Sequence changes in a nanobody modelled against ClpS

The target is ClpS from Pseudomonadota, an adapter that delivers substrates to the ATP-dependent Clp protease. The site considered here spans strands near both ends of the chain shown, neighbouring loops and parts of the helices. The binder is a 126-residue nanobody.

Target sequence: MLLLNDDYTPMDFVIVVLQKYFGMDRERATRVMLQVHREGMGICGTFPRDIATTKVEQVASFARQHQHPLACVMEEN

Starting nanobody: QVQLVESGGGLVQAGGSLRLSCAASGRNAILVQQGWFRQAQGKEREFVATIQVANGRTYYTNSVKGRFTISRDDATNTVYLQMNSLKPEDTAIYYCAAIARVPNPETGGILYVRYWGQGTQVTVSS

Predicted starting complex, target first:
Amino acid sequence: MLLLNDDYTPMDFVIVVLQKYFGMDRERATRVMLQVHREGMGICGTFPRDIATTKVEQVASFARQHQHPLACVMEEN
Amino acid sequence: QVQLVESGGGLVQAGGSLRLSCAASGRNAILVQQGWFRQAQGKEREFVATIQVANGRTYYTNSVKGRFTISRDDATNTVYLQMNSLKPEDTAIYYCAAIARVPNPETGGILYVRYWGQGTQVTVSS
């Protein structure tokens, strides 16, 4: 699973999402957030498809509740 | 839901150029990002370049900055990678990738999914 960069979601919010939904400590979440900013996407984990779908929905719901367009992406395979 | 077809790979001498193309097609899919990844023999697949569909913002891995240019044709949903000043270290299978917004078939909700092409070989001889 990946996070996509956008120009609107604050970096602190991205860190919160990585900690809350992907179990990252602050240091790892910060590195992944910087990768998202610099490369346009960052790897946030590998999960079975049903769990991955749930996380996509949870992240989307949480981001929209806070008025952010942040998106989490599943792999096709 | 999204099919990706790469073309343009081949054998080229160091210092040469190649242009890769990747056409994206699919039903009920809105492209969000297109890009290129590569995998050299014995290595993991690595990020090369991506372009955001909505605003055209580009991202490059450091080893290709100034040499490679990603672009897209909005009318055909085709992404290109212009590779200049090629080095033997650029030898790899190059994969097209796309992220699309698609419906969840079970709920009708919105998913973001990354799709991959089958790859095209680029070989740079010294």

Residues are numbered sequentially along each chain, without an antibody numbering scheme. All structures and binding effects described here are computed, and none is an experimental measurement. Each step edits the best design so far, called the current lead, so every edited residue belongs to the binder. The first lead is the starting nanobody, which cannot be placed on the target with confidence.

The first step is N104→G in CDR3, and predicted binding is impaired. Neither design has a reliable pose, so contacts cannot explain the decline. Glycine may loosen the loop, but that is conjecture. Asparagine stays.

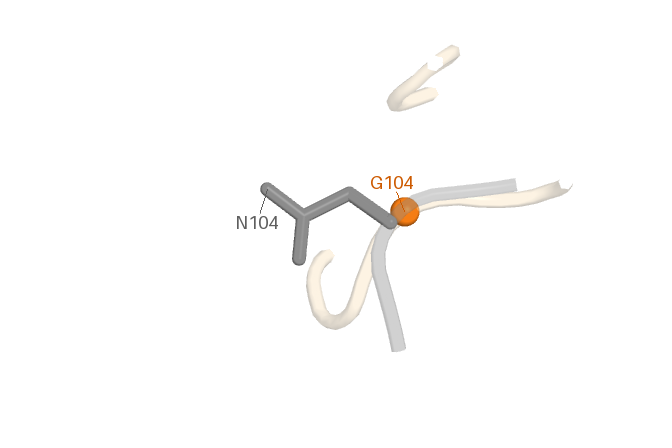
N104→G, with the old binder laid onto the new pose and no target residue near enough to draw; close-ups show the old side chain gray, the new orange and target residues blue. The close-ups each come from a single predicted structure, whose polar contacts are dashed; some don't hold up in repeat predictions, and the text doesn't count them.

As a result of P103→R, also in CDR3, predicted affinity is gained. The nanobody now settles into a defined pose, although R103 makes no consistent contact with the target. The benefit may be indirect, since removing proline frees the backbone to take other shapes. This variant becomes the current lead.

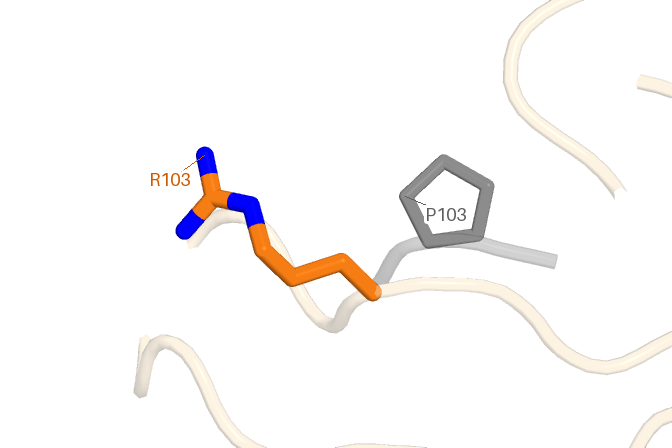
P103→R, with no target residue near enough to draw.

With Y112→F in CDR3, the binder is predicted to bind much less readily. Y112 lies against target A71 and V73, and its backbone hydrogen-bonds to that of target M74. Phenylalanine lacks only the hydroxyl, yet the pose becomes uncertain, which these contacts do not explain. The edit is set aside.

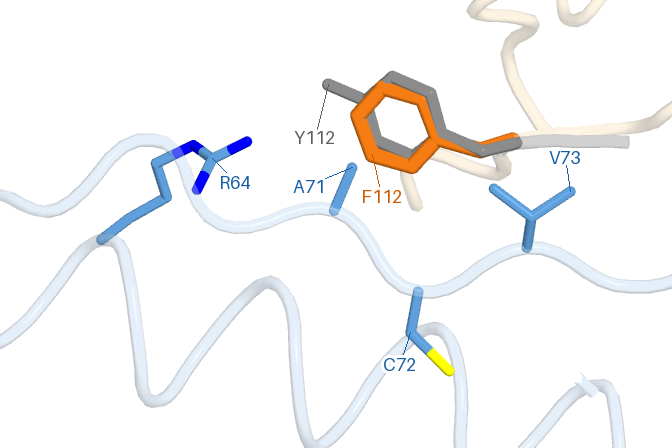
Y112→F beside target R64, A71, C72 and V73.

The R114→Y variant's predicted affinity sinks far below the current lead's. R114, in CDR3, rests against target L2 and E75, forms a salt bridge with E75, and makes backbone hydrogen bonds with target M74 and E76. No dependable pose remains with tyrosine, plausibly because a neutral ring cannot pair with the acidic side chain. Arginine is retained.

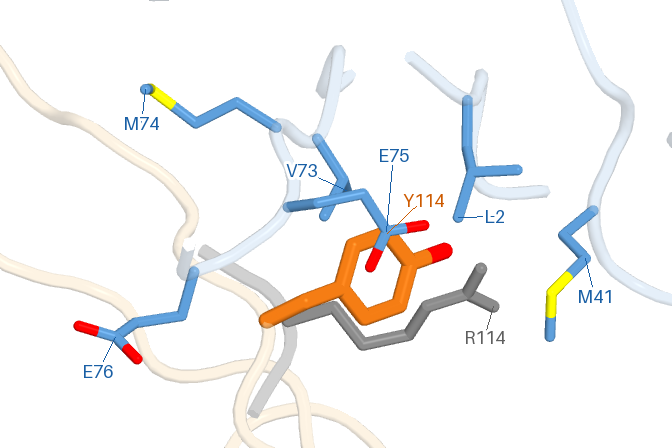
R114→Y, laid onto the earlier pose, near target L2, M74, E75 and E76.

Computationally, the binder carrying V113→I in CDR3 compares favorably with the current lead, and replaces it. Valine touches target M74 and E76, whereas isoleucine touches only E76, and binder R114 stops packing against target E75. The contacts therefore do not account for the gain. Both residues are β-branched and suit an extended backbone, so isoleucine may preserve the local shape while fitting a little differently.

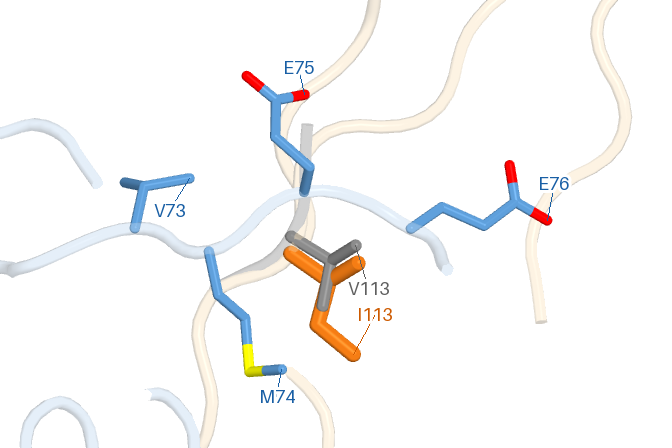
V113→I beside target V73, M74, E75 and E76.

Binding-wise, the Y59→R variant, edited in CDR2, is predicted to be essentially unchanged. Tyrosine hydrogen-bonds to target N5 and lies over target E39 and G40. Arginine keeps that packing but bonds to the backbone of target R38 instead. Elsewhere, binder Q52 loses its bond to the target N5 backbone, and binder I113 gains contact with target M74. The exchanges appear to balance, and the lead keeps tyrosine.

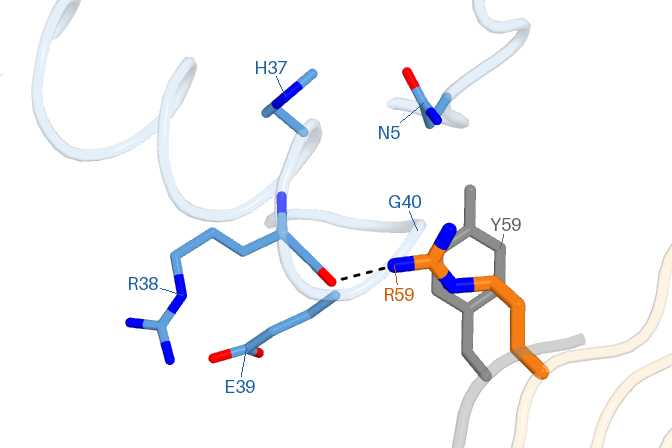
Y59→R beside target N5, R38, E39 and G40.

When R114→Y is tried again, now alongside I113, much of the predicted affinity is lost. In this lead, arginine still has its salt bridge to target E75 and its backbone bonds to target M74 and E76. Tyrosine again leaves the pose unresolved, supporting the inference that charge pairing matters here. The edit is dropped.

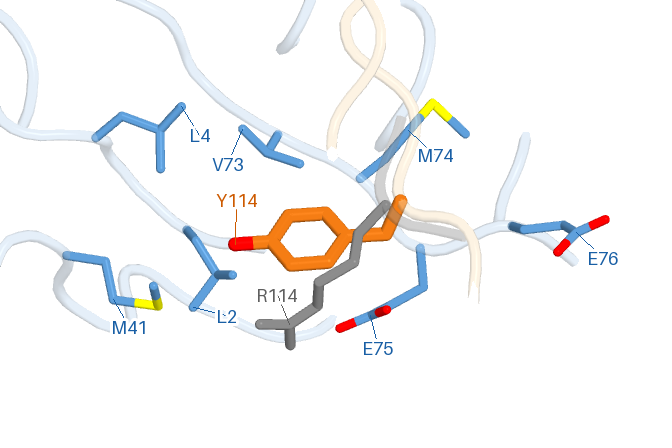
R114→Y, laid onto the earlier pose, near target L2, L4, M74, E75 and E76.

Given N55→D in CDR2, the nanobody is expected to bind less readily. Asparagine hydrogen-bonds to target D7, while aspartate puts a negative charge beside that carboxylate. Trading a hydrogen-bond donor for repulsion is the likely cause, and new packing of binder R114 against target L2 and E75 does not compensate. N55 remains.

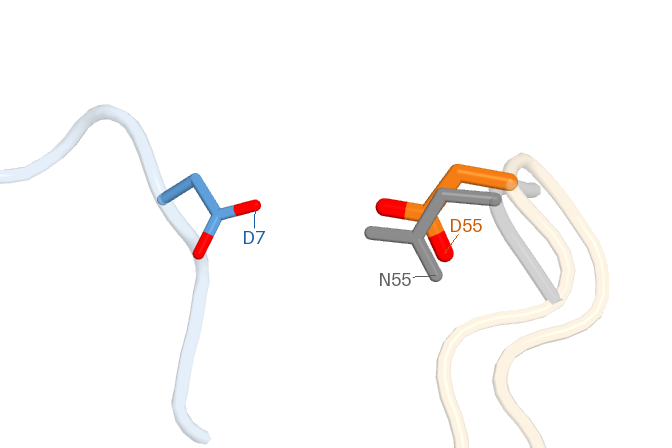
N55→D beside target D7.

The Q33→N variant's computed affinity rises above the current lead's. In CDR1, glutamine only grazes target L4 and M41, whereas the shorter asparagine sits against L4. Other contacts appear too: binder Y59 with target R38, binder I113 with target M74, and binder R114 with target L2. The smaller side chain may let the surfaces seat more closely. N33 is carried forward.

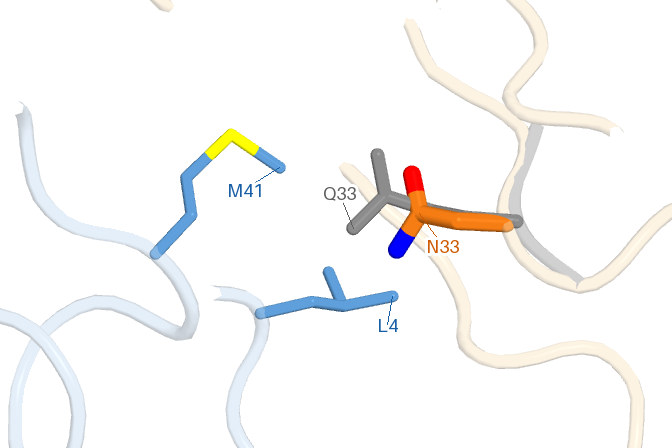
Q33→N beside target L4 and M41.

In the modelling, the binder carrying G109→V in CDR3 compares very unfavorably with the current lead. Glycine just brushes target E57, and with valine the nanobody has no convincing placement. A branched side chain may crowd this spot, or the loop may need backbone angles that glycine adopts more easily. Glycine is kept.

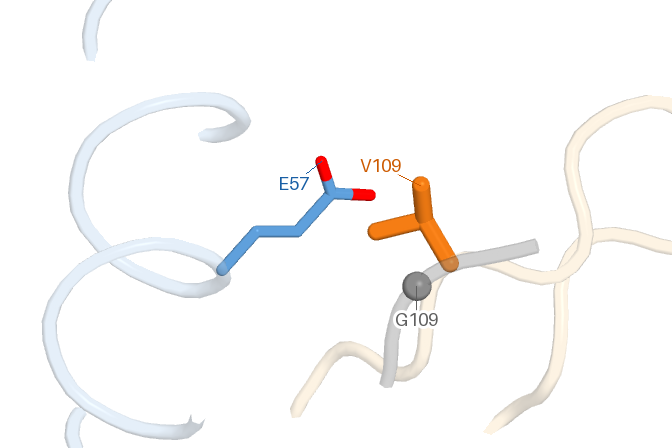
G109→V, laid onto the earlier pose, near target E57.

For the N104→K variant, predicted binding is severely impaired. In the lead, N104 hydrogen-bonds to E57 on a target helix. Lysine might seem a natural partner for glutamate, but the pose is no longer trustworthy. With glycine also faring worse earlier, the position seems to suit a compact amide better than either a long cation or no side chain. The lead is unchanged.

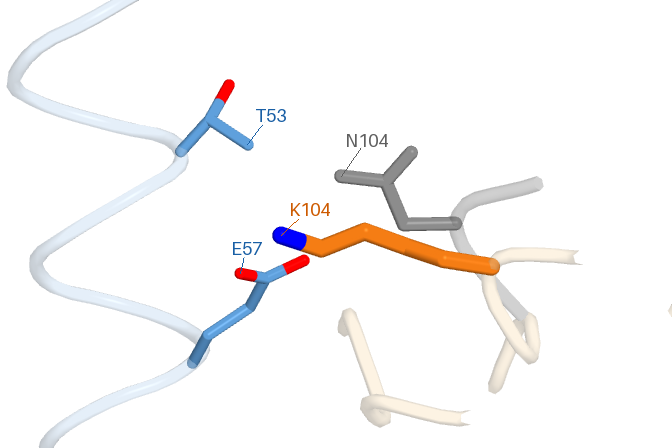
N104→K, laid onto the earlier pose, near target T53 and E57.

As a result of Y59→L, a great deal of predicted affinity is lost. Tyrosine here bonds to target N5 and covers target R38, E39 and G40, while leucine yields no secure pose. Since arginine is tolerated, this CDR2 position probably needs reach and a hydrogen-bonding tip, both of which leucine lacks. Leucine is not adopted.

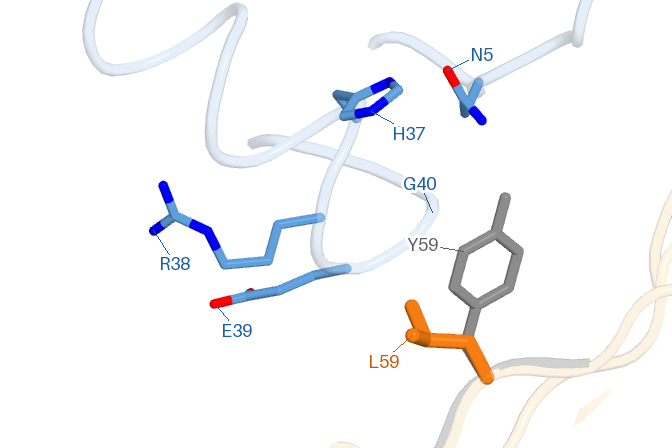
Y59→L, laid onto the earlier pose, near target N5, R38, E39 and G40.

With T107→N in CDR3, the binder is modelled as binding far less readily. Both side chains hydrogen-bond to target E57, so the visible changes lie elsewhere. Binder Y112 loses the hydrogen bond it makes to target R64 in this lead, and binder Y59 leaves target R38, while binder F47 gains contact with target E39. Threonine may help set the loop's shape as well as bonding, and it stays.

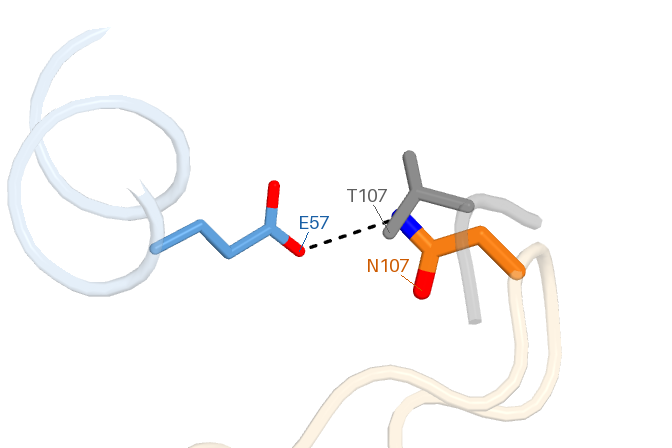
T107→N beside target E57.

The Y112→L variant's expected affinity falls well below the current lead's. Leucine retains contact with target V73 and the backbone bond to target M74, but gives up tyrosine's contacts with target A71 and R64. Binder Y59, L111 and I113 lose packing against target R38, E57 and M74 respectively, although binder F47 meets target E39. Leucine seems unable to span the surface that a ring covers, and is discarded.

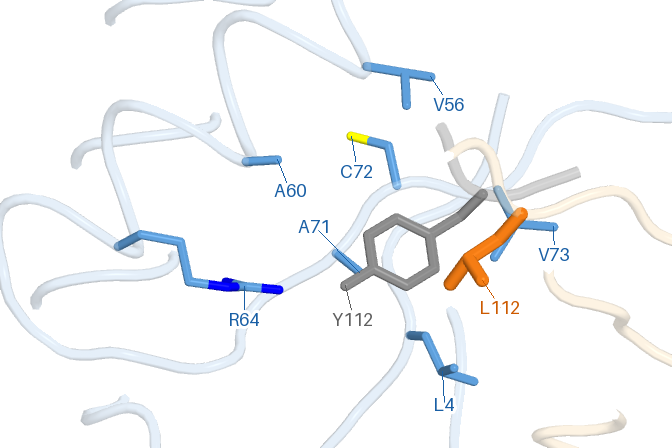
Y112→L beside target R64, A71, C72 and V73.

Computationally, the binder carrying I113→Y fares much worse than the current lead. Isoleucine lies against target M74 and E76, and tyrosine leaves the placement in doubt. Both valine and isoleucine support a pose, so a bulky ring may disturb the backbone pairing made by binder residues 112 and 114 on either side. I113 is retained.

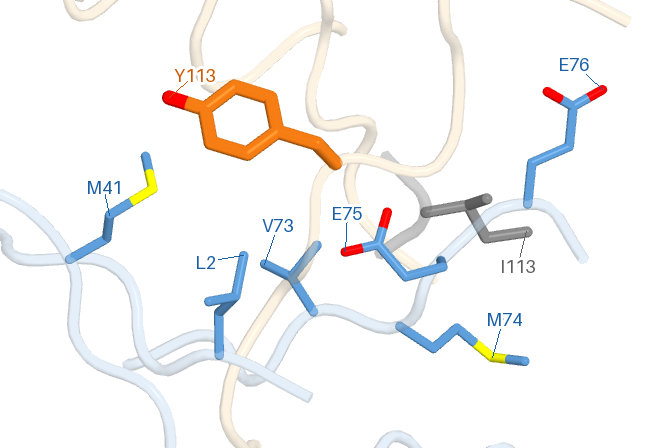
I113→Y, laid onto the earlier pose, near target V73, M74, E75 and E76.

In binding terms, the Y112→R variant is predicted to be greatly impaired. Tyrosine's packing on target A71 and V73 and its bonds to target R64 and M74 give way to an undetermined pose. Arginine would bring positive charge onto a nonpolar patch beside R64, a plausible double penalty. The lead keeps tyrosine.

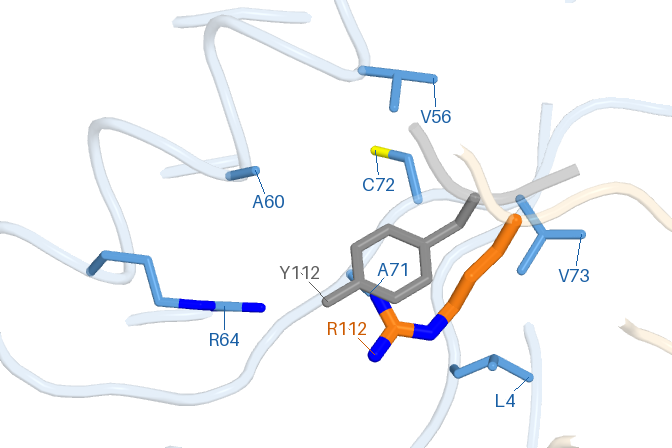
Y112→R beside target V56, A60, R64, A71 and V73.

Following Y115→T, at the end of CDR3, computed affinity drops sharply. The tyrosine rests against target E76, and with threonine no reliable pose is found. The small side chain presumably cannot supply the same broad surface, though the ring may also support the binder's own loop. Y115 stays.

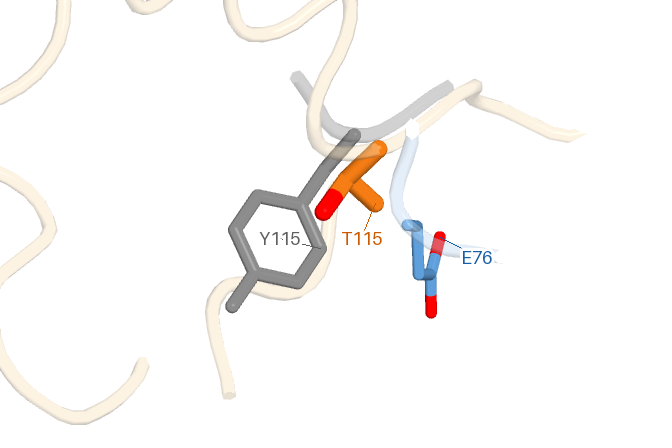
Y115→T, laid onto the earlier pose, near target E76.

With Y59→R + Y112→F, the nanobody is predicted to bind more readily, and both edits enter the lead. R59 keeps the packing on target E39 and G40, gives up target N5 and R38, and hydrogen-bonds to the backbone of target H37. F112 packs against target R64 where tyrosine hydrogen-bonded to it, preserving the contacts with target A71, V73 and M74. Binder Q52 moves its bond from the target N5 backbone to target D7, and binder N104 adds packing on target E57. Binder R114 trades packing on target L2 for E75, and binder I113 leaves target M74. Tried singly on earlier leads, Y59→R is neutral and Y112→F strongly unfavorable. Neither can take the credit alone, and the gain may depend on their combination or on the edits accepted in between.

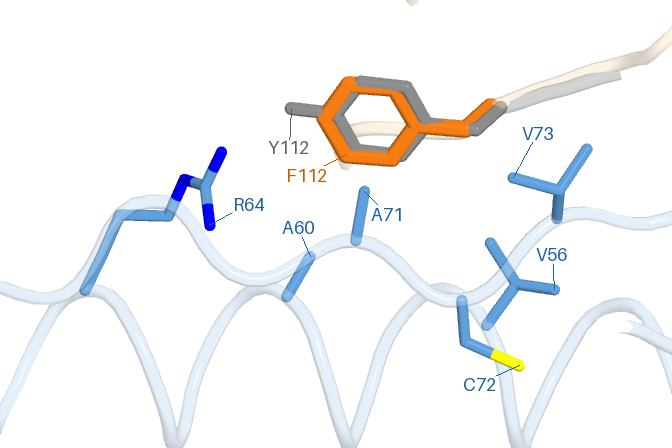
Y112→F beside target V56, A60, R64, A71 and V73.

This variant is the best design overall. It carries Q33→N + Y59→R + P103→R + Y112→F + V113→I, has a confidently modelled interface, and is predicted to bind far better than the starting nanobody.

Final nanobody: QVQLVESGGGLVQAGGSLRLSCAASGRNAILVNQGWFRQAQGKEREFVATIQVANGRTRYTNSVKGRFTISRDDATNTVYLQMNSLKPEDTAIYYCAAIARVRNPETGGILFIRYWGQGTQVTVSS

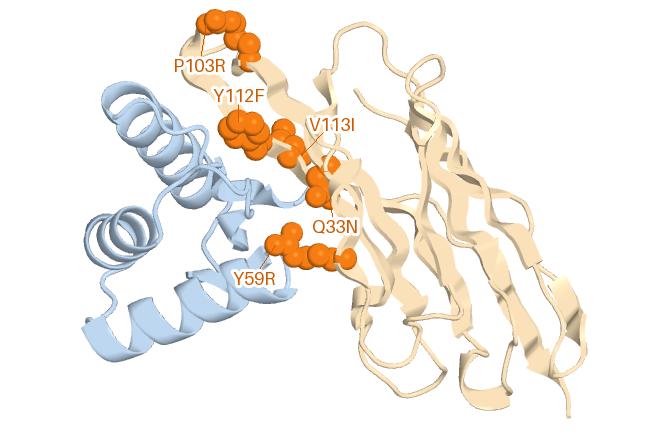
The final complex, with the target pale blue, the binder pale orange and side chains that differ from the start as orange spheres.

The predictions favor a binder whose CDR3 backbone pairs with target M74 and E76 through positions 112 and 114. Along that stretch they favor an aromatic ring at 112 over target A71 and V73, isoleucine at 113, arginine at 114 for target E75, and tyrosine at 115 against target E76. Whether tyrosine or phenylalanine suits 112 depends on the rest of the binder. Binder I99 and L111 add nonpolar packing, the first on target L4 and V73 and the second on target T53, V56 and E57, and framework W116 hydrogen-bonds to target E75, though none of these is varied.

Around target E57, the predictions favor the compact polar binder residues N104 and T107, with glycine at 109 and arginine over proline at 103. Target D7 is met by hydrogen-bonding or positive side chains, here binder Q52, N55 and R57. Binder position 59 suits a long residue with a polar tip over target E39 and G40, and position 33 suits a short amide against target L4.

The predictions argue against an acid beside target D7, leucine at binder position 59, leucine or arginine at 112, added bulk at 109 or 113, tyrosine at 114 and threonine at 115. They also disfavor glycine or lysine at 104 and asparagine at 107, where an apparently suitable charge or a preserved hydrogen bond does not guarantee a good fit.